# Substitutions in an antibody Fv modelled against a DUF4111 domain-containing protein

The starting design is an antibody Fv set against a mostly helical site on a DUF4111 domain-containing protein from Pseudomonadota. All structures and binding outcomes here are computational predictions, with no experimental measurement behind them.

Target sequence: MSVKNGRITTLARIWRTVETDTISSKPAAASWSIKQLPQEYILVMHRAKAICIGEEKEYWDDIKALIKPCADFISDKINFKLARINLSENTYKSINMLNE

Starting design: VH: QVQLVQSGGEVKKPGASVKVSCKASGYNFTSYVISWVRQAPGQGLEWMGWIYPKDGDTNYEQKFQGRVTMTTDTSTGTAYMELRSLTSDDTAVYYCARGLGKINSLLPLFDFAVWGQGTTVTVSS VL: DIQLTQSPDSLAVSLGERATINCKSSQSLLGSATKKNSLAWYQQKPGQPPKLLIYWASTLVSGVPDRFSGSGSGTDFTLTISSLQAEDVAVYYCQQSYKFPLTFGGGTKVDIK

The two are predicted to dock like this:
């Protein structure tokens, strides 16, 4: 598993920034992402949000096989959009947060 | 035993608003997303949006964005859909619907296993 | 947006004969991770809400008669009623739940010949 537990909401935050040029919290970006995701990944993002805000304990075993495909989907969306736009300050901040 | 019971039909004038209620029973109201779907006379089905009662989050179809508000009252297990600035194109039967699965399950969220009986809204001069 | 095209618009089938309804999607409905097709079939009779018959393209809802079956994957899907009964006279809709906005096919009216 190459995706750390916090990476799903971090990817959501970057995705929202790239798509909307808006900085938001991880939970807000997760909520935004759920509206853009294929249905098969909504459970992953909802779980990540709930863990992020402390509503659920970290537990992934039942959906473990969906984590990497969800992360890959979001990463592909980010990369496609970056290839078509000039980077903004908000986008640059979000990309730097992936290195944390 | 699992039921969605909607408010009665309404006749409205253009420019008015309508608010349809959907009372859920027989299941844990906050665990499932509620969608609203309408059907104009002689036409097919049109998804309007969803609401998640646990946190109030919504997703509206673009054509209704700005005119629709979906809310819930978790103490009564009731979902509401308000549509504003009505025109004759809004004449339809309005349904609330619930998916097969809870938001935290592997079953489909948006394949609608439970439907309200429908609420006819007629918009005429 | 994903468009669903049903064919035919209507059909008449003799009692006990097979009815076949097609649904074509403008995009693949196959989940790359789950390998499930997010395609559902509904039956609607006059004055009633739709009734879910099939989800994941081919999974029959509990309580639905086994004369109903669904098949297909990706973009091409079929609902089959193996031996049409009088109570099967209705309009049938396909619906995709792969991504928002959720969309429905235009419907297929099934009558007895």
């Amino acid at each position: 598993m190459s995706v750390k537990n916090g990476r799903i909401t971090t990817l959501a935050r970057i995705w929202r920034t790239v798509e909307t040029d808006t900085i938001s919290s991880k939970p807000a970006a997760a909520s935004w992402s759920i509206k853009q995701l294929p249905q098969e990944y909504i459970l992953v993002m909802h779980r990540a949000k709930a863990i992020c805000i402390g509503e659920e304990k970290e537990y992934w075993d039942d959906i473990k096989a969906l984590i990497k495909p969800c992360a890959d989907f979001i990463s592909d969306k980010i990369n496609f959009k970056l290839a078509r736009i000039n980077l903004s300050e908000n986008t640059y901040k979000s990309i730097n947060m992936l290195n944390e | 035993q699992v039921q969605l019971v909607q408010s009665g039909g309404e006749v409205k004038k253009p420019g008015a608003s309508v608010k349809v209620s959907c009372k859920a029973s027989g299941y844990n109201f906050t665990s499932y997303v509620i969608s609203w779907v309408r059907q104009a006379p002689g036409q097919g089905l049109e998804w309007m949006g969803w609401i998640y009662p646990k946190d109030g989050d919504t997703n509206y179809e673009q054509k209704f964005q700005g005119r629709v508000t979906m809310t819930t009252d978790t103490s009564t297990g009731t979902a509401y859909m308000e549509l504003r600035s009505l025109t004759s194109d809004d004449t339809a039967v309005y349904y609330c619907a619930r998916g097969l699965g809870k938001i935290n399950s592997l079953l489909p969220l948006f394949d609608f296993a439970v439907w309200g009986q429908g609420t006819t809204v007629t918009v005429s001069s | 947006d994903i468009q669903l095209t049903q064919s035919p618009d209507s059909l008449a089938v003799s009692l006990g004969e097979r009815a076949t309804i097609n649904c074509k999607s403008s995009q693949s409905l196959l989940g790359s991770a789950t390998k499930k097709n997010s395609l559902a079939w509904y039956q609607q009779k006059p004055g009633q809400p739709p009734k879910l018959l099939i989800y994941w393209a081919s999974t029959l809802v509990s309580g639905v008669p086994d004369r109903f079956s669904g098949s297909g994957s990706g973009t091409d899907f079929t609902l089959t009623i193996s031996s049409l009964q009088a109570e099967d006279v209705a309009v049938y809709y396909c619906q995709q739940s792969y991504k928002f906005p959720l969309t429905f096919g235009g419907g297929t009216k099934v009558d007895i010949k």

Residues are numbered sequentially along each chain, not by an antibody scheme. Heavy-chain CDR-H2 meets target I34, K35, H46 and K49, while CDR-H3 covers Q39, I42, L43 and H46. Light-chain CDR-L1 lies against target E40, Y41 and P69, and CDR-L3 against K35, P38, Q39 and I42. Each mutant is made from, and compared with, the incumbent, the best design so far.

## 1. Light-chain G31L

Light-chain G31, in CDR-L1, only grazes target E40. Leucine here brings a large predicted loss, and the mutant cannot be placed reliably on the target. The neighboring residues hydrogen-bond to E40, and their loop may need glycine's small size or backbone freedom.

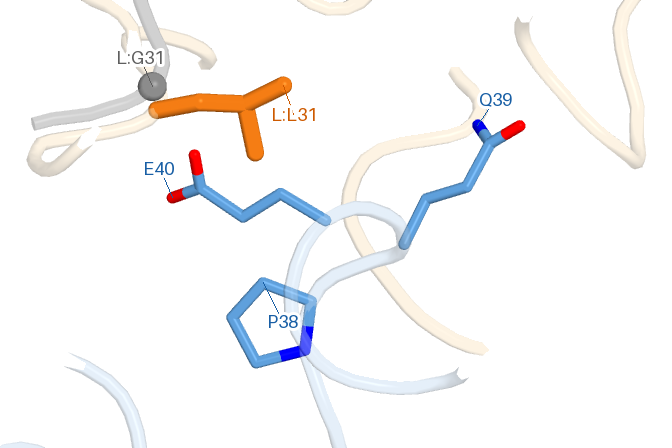
Light-chain G31L near target P38, Q39 and E40, with the old side chain gray, the new one orange and target residues blue. Throughout, dashed lines are the polar contacts of just the one model drawn; the text goes by what most predictions agree on, which may be fewer bonds.

## 2. Light-chain Y98S

Light-chain Y98, in CDR-L3, rests against target P38 and forms a backbone-to-backbone hydrogen bond with Q39. Serine is expected to hurt, and the binding mode becomes uncertain. Aromatic rings stack well on proline, so the lost ring probably matters.

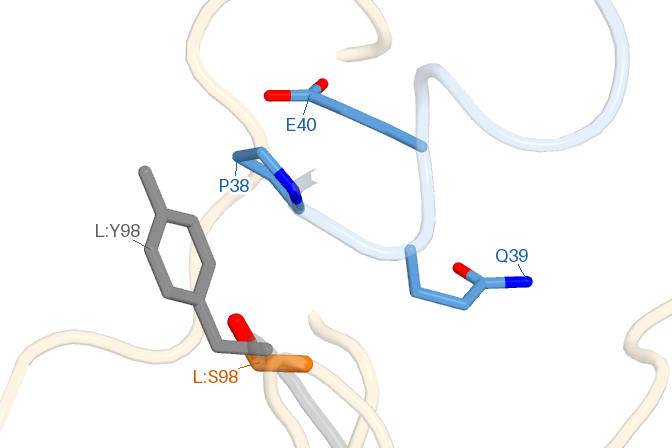
Light-chain Y98S near target P38, Q39 and E40.

## 3. Light-chain G31N

Asparagine replaces light-chain G31 at the edge of target E40. The calculation strongly disfavors it and finds no dependable pose. Since a polar residue fares as poorly as leucine, size or backbone geometry is a likelier cause than hydrophobicity.

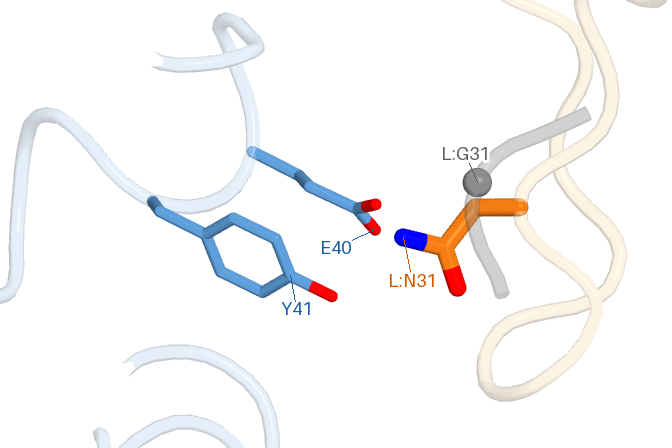
Light-chain G31N, laid onto the earlier design's pose, near target E40 and Y41.

## 4. Heavy-chain I103M

Heavy-chain I103, in CDR-H3, leans on target H46. The methionine mutant outperforms in silico and becomes the incumbent. M103 keeps the contact, although heavy-chain F110 loses its backbone hydrogen bond to target Q39. A flexible, unbranched side chain may fit the histidine ring better.

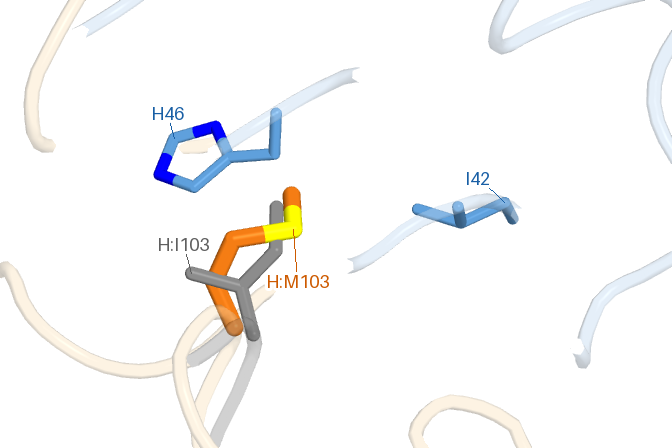
Heavy-chain I103M near target I42 and H46.

## 5. Light-chain S38Q

Light-chain S38, in CDR-L1, makes marginal contact with target Q39. Glutamine is predicted to be tolerated without benefit, so the incumbent stays. The longer side chain engages Q39 no more closely.

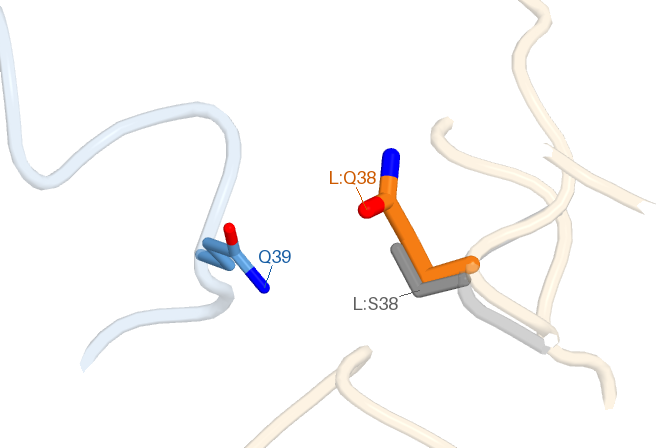
Light-chain S38Q near target Q39.

## 6. Heavy-chain N104E + light-chain T34P

In the incumbent, heavy-chain N104 brushes target L43 and R47, while light-chain T34 lies against E40 and hydrogen-bonds to it through backbone and side chain. The pair is predicted to be severely damaging, with no reliable pose. Proline lacks both the amide hydrogen and the hydroxyl, a plausible cause, but neither substitution is isolated.

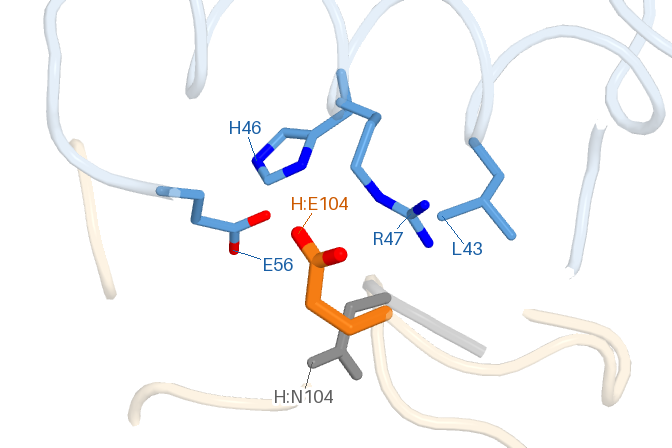
Heavy-chain N104E near target L43, H46, R47 and E56.

## 7. Heavy-chain N104H

Histidine replaces heavy-chain N104, which sits loosely by target L43 and R47. The mutant underperforms in silico. H104 contacts L43 and hydrogen-bonds to R47 and E56, and heavy-chain D57 gains a salt bridge to target K49, but heavy-chain L106 loses L43. That lost hydrophobic contact may outweigh the polar additions.

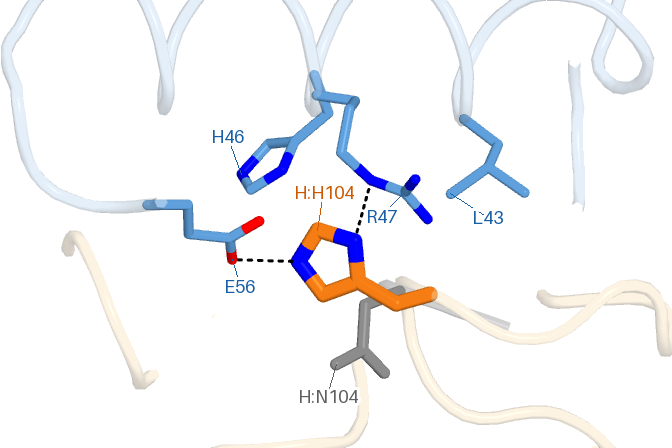
Heavy-chain N104H near target L43, H46, R47 and E56.

## 8. Heavy-chain P108E + light-chain Y98L

Heavy-chain P108 skims target Q39, and light-chain Y98 holds P38 and the Q39 backbone. The result is a large predicted loss and an unresolved binding mode. Leucine may be a poor stand-in for the ring, or CDR-H3 may need proline's rigidity; the two effects cannot be separated.

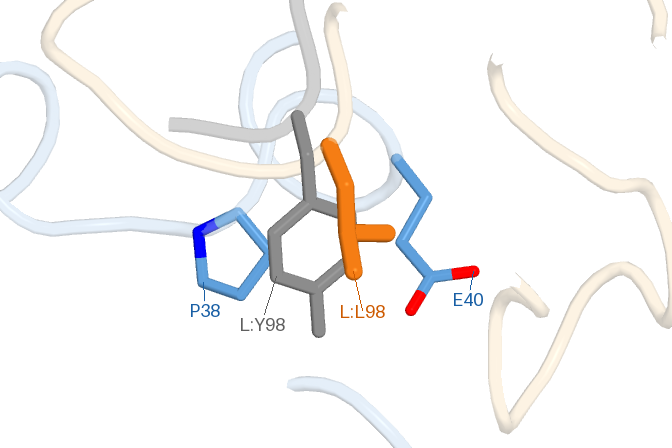
Light-chain Y98L near target P38 and E40.

## 9. Light-chain S38A

Alanine removes the hydroxyl of light-chain S38, on the fringe of target Q39. Predicted binding is essentially unchanged, and the incumbent stands. A38 has no persistent target contact, suggesting that the serine contributes little.

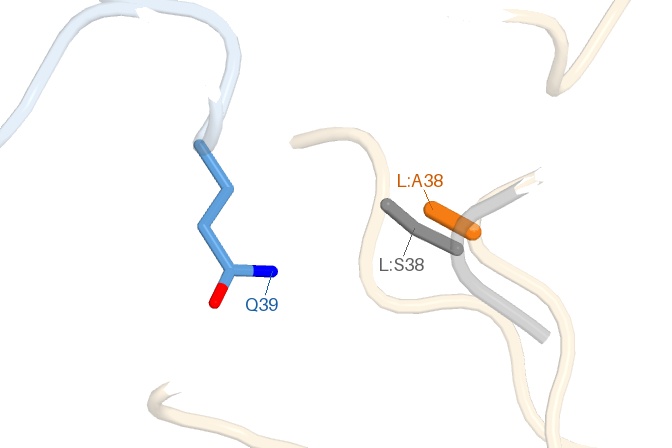
Light-chain S38A near target Q39.

## 10. Heavy-chain D55Y + T58S

In CDR-H2, heavy-chain D55 forms a salt bridge with target K49, and T58 hydrogen-bonds to K35 through its backbone. The calculation disfavors this mutant. S58 keeps its bond, while Y55 lies against target H46, K49 and I53. Heavy-chain D57 picks up K49, L109 gains contact with target I42, and F110 regains its bond to Q39. Losing D55's charge may be the cost, though the contacts do not settle this and T58S could contribute.

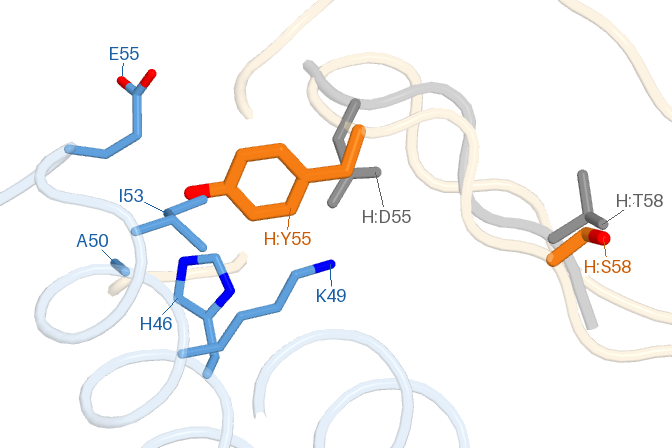
Heavy-chain D55Y + T58S near target H46, K49, A50, I53 and E55.

## 11. Light-chain A33V

Light-chain A33 nestles against target Y41 and P69, with a backbone hydrogen bond to E40. Valine is expected to hurt badly, and no trustworthy pose emerges. The space probably fits a methyl group but not a branched side chain.

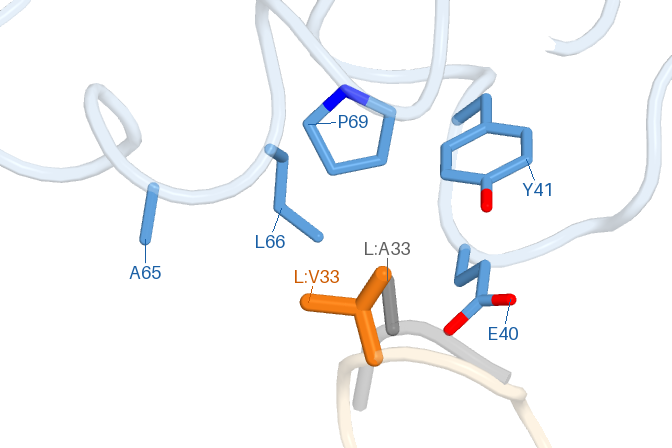
Light-chain A33V near target E40, Y41, A65, L66 and P69.

## 12. Heavy-chain N59G + light-chain G31S

Heavy-chain N59 lies along target K35, and light-chain G31 borders E40. This mutant underperforms by a wide margin in silico, with its placement uncertain. That agrees with the earlier G31 replacements, although removing the N59 side chain could also be responsible.

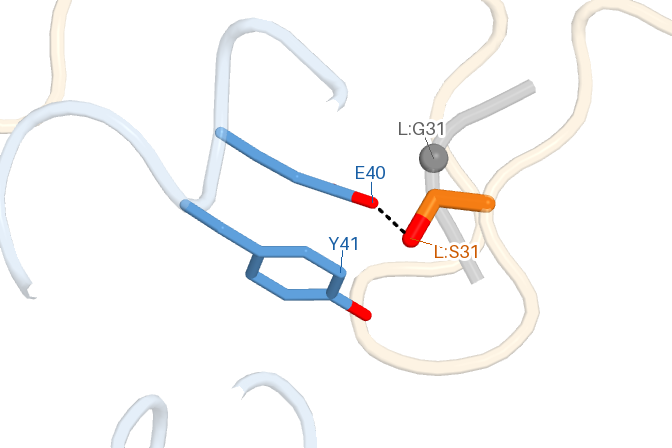
Light-chain G31S near target E40 and Y41.

## 13. Heavy-chain S105R + light-chain T34F

Heavy-chain S105 lightly touches target L43, and light-chain T34 hydrogen-bonds to E40. A large predicted loss follows, without a well-defined complex. Phenylalanine, like proline, removes the hydroxyl suited to E40, but the bulky arginine may share the blame.

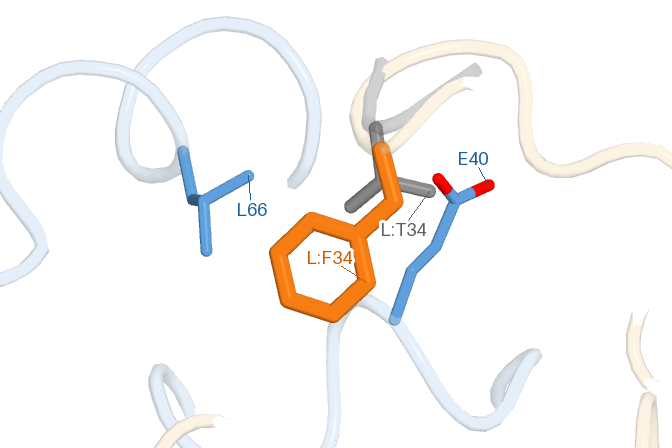
Light-chain T34F near target E40 and L66.

## 14. Heavy-chain M103H + light-chain Y98T

Heavy-chain M103 contacts target H46, while light-chain Y98 engages P38 and Q39. The combination is strongly disfavored by the calculation, which leaves the pose unsettled. Every mutant lacking Y98 has fared worse, pointing to the ring, though M103H is not tested alone.

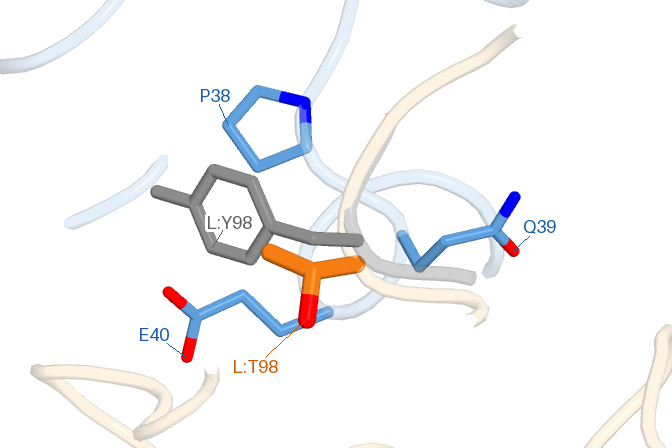
Light-chain Y98T near target P38, Q39 and E40.

## 15. Heavy-chain L109S

Heavy-chain L109, in CDR-H3, makes a backbone hydrogen bond to target Q39. Serine gives a predicted gain and is carried forward. S109 has no lasting target contact, and heavy-chain F110 and light-chain S97 also loosen their hold on Q39. Meanwhile, heavy-chain N104 gains target H46 and light-chain T34 gains L66. The smaller residue may let the loops settle differently, an indirect benefit.

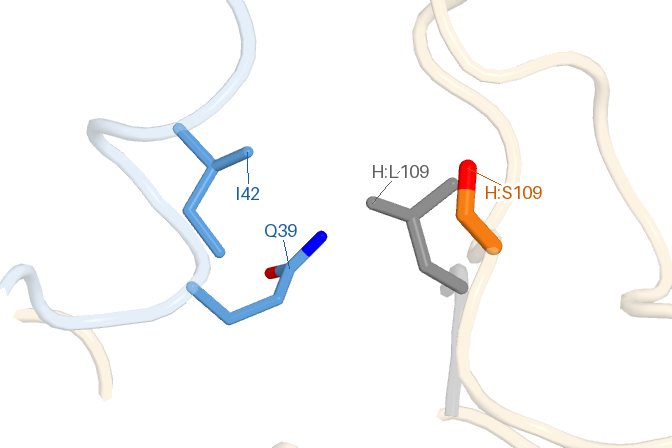
Heavy-chain L109S near target Q39 and I42.

## 16. Light-chain A57G + K99L

Light-chain A57, in CDR-L2, has no regular target contact, and K99, in CDR-L3, just reaches target L37. The pair is predicted to be advantageous, and both substitutions join the incumbent. G57 stays clear of the target, while L99 settles against P38. A nonpolar partner for that proline could explain the gain, but an indirect effect of G57 remains possible.

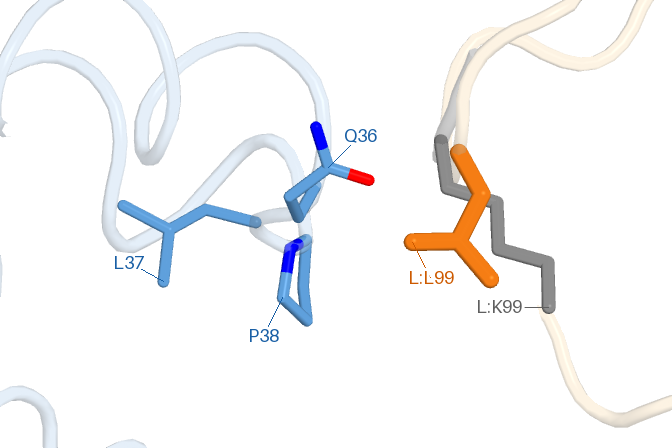
Light-chain K99L near target Q36, L37 and P38.

## 17. Light-chain S38D

Aspartate puts a negative charge at light-chain S38, which scarcely contacts target Q39. The predicted effect is neutral, and the substitution is not kept. D38 and heavy-chain F110 now meet Q39, but light-chain T34 loses its side-chain hydrogen bond to E40. These changes may cancel.

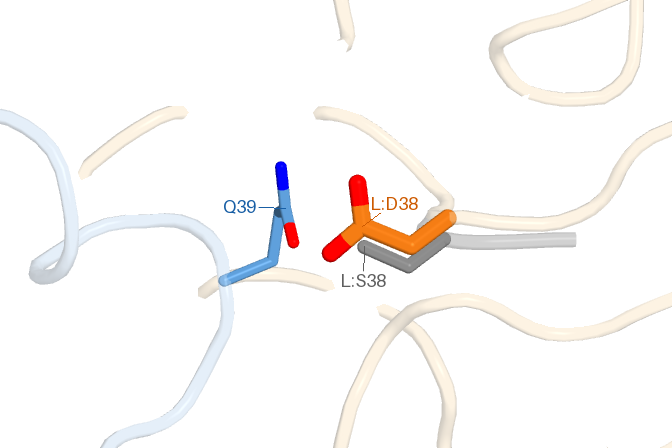
Light-chain S38D near target Q39.

## 18. Heavy-chain S105T

Threonine adds a methyl group to heavy-chain S105, at the margin of target L43. The mutant performs about equally in silico, leaving the incumbent in place. T105 remains peripheral, and heavy-chain N104 loses its H46 contact and its hydrogen bond to target R47 at no evident cost.

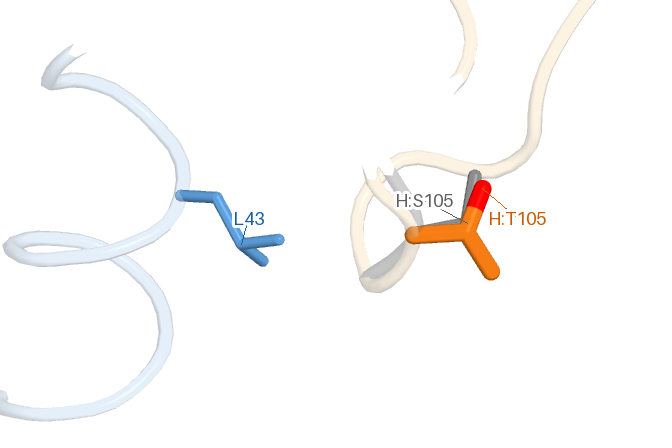
Heavy-chain S105T near target L43.

## The final design and what the target favors

The best design is mutant 16, carrying heavy-chain I103M + L109S and light-chain A57G + K99L. It is predicted to bind far better than the starting design, with a confidently modelled interface.

Final design: VH: QVQLVQSGGEVKKPGASVKVSCKASGYNFTSYVISWVRQAPGQGLEWMGWIYPKDGDTNYEQKFQGRVTMTTDTSTGTAYMELRSLTSDDTAVYYCARGLGKMNSLLPSFDFAVWGQGTTVTVSS VL: DIQLTQSPDSLAVSLGERATINCKSSQSLLGSATKKNSLAWYQQKPGQPPKLLIYWGSTLVSGVPDRFSGSGSGTDFTLTISSLQAEDVAVYYCQQSYLFPLTFGGGTKVDIK

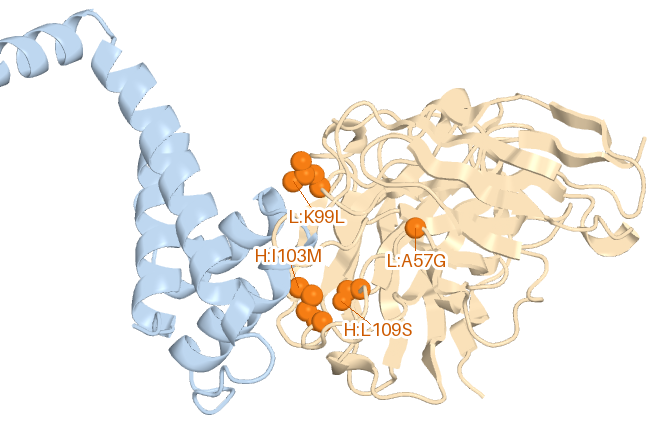
The final complex, with the target pale blue, the binder pale orange and side chains that differ from the start as orange spheres.

On the light chain, the predictions favor a compact CDR-L1 around target E40, Y41 and P69: glycine at 31, alanine at 33 and, on evidence from paired substitutions only, a hydroxyl-bearing threonine at 34. Target P38 appears to suit nonpolar partners, with aromatic Y98 also bonding to the Q39 backbone and L99, introduced alongside G57, beside it. Light-chain position 38 accepts varied side chains without gain.

On the heavy chain, the predictions favor flexible, nonpolar M103 against target H46, asparagine over histidine at 104 near R47 and E56, and serine over leucine at 109. The final model also keeps acidic D55 and D57 opposite target K49 and K35, W50 on I34, Y52 on H46, and L106 on L43 and I63, although most of these go untested.

The calculations argue against enlarging light-chain G31 or A33 and against removing the Y98 ring. They also caution against judging a substitution by added contacts, since heavy-chain N104H and D55Y + T58S both make new ones yet are predicted to bind less well.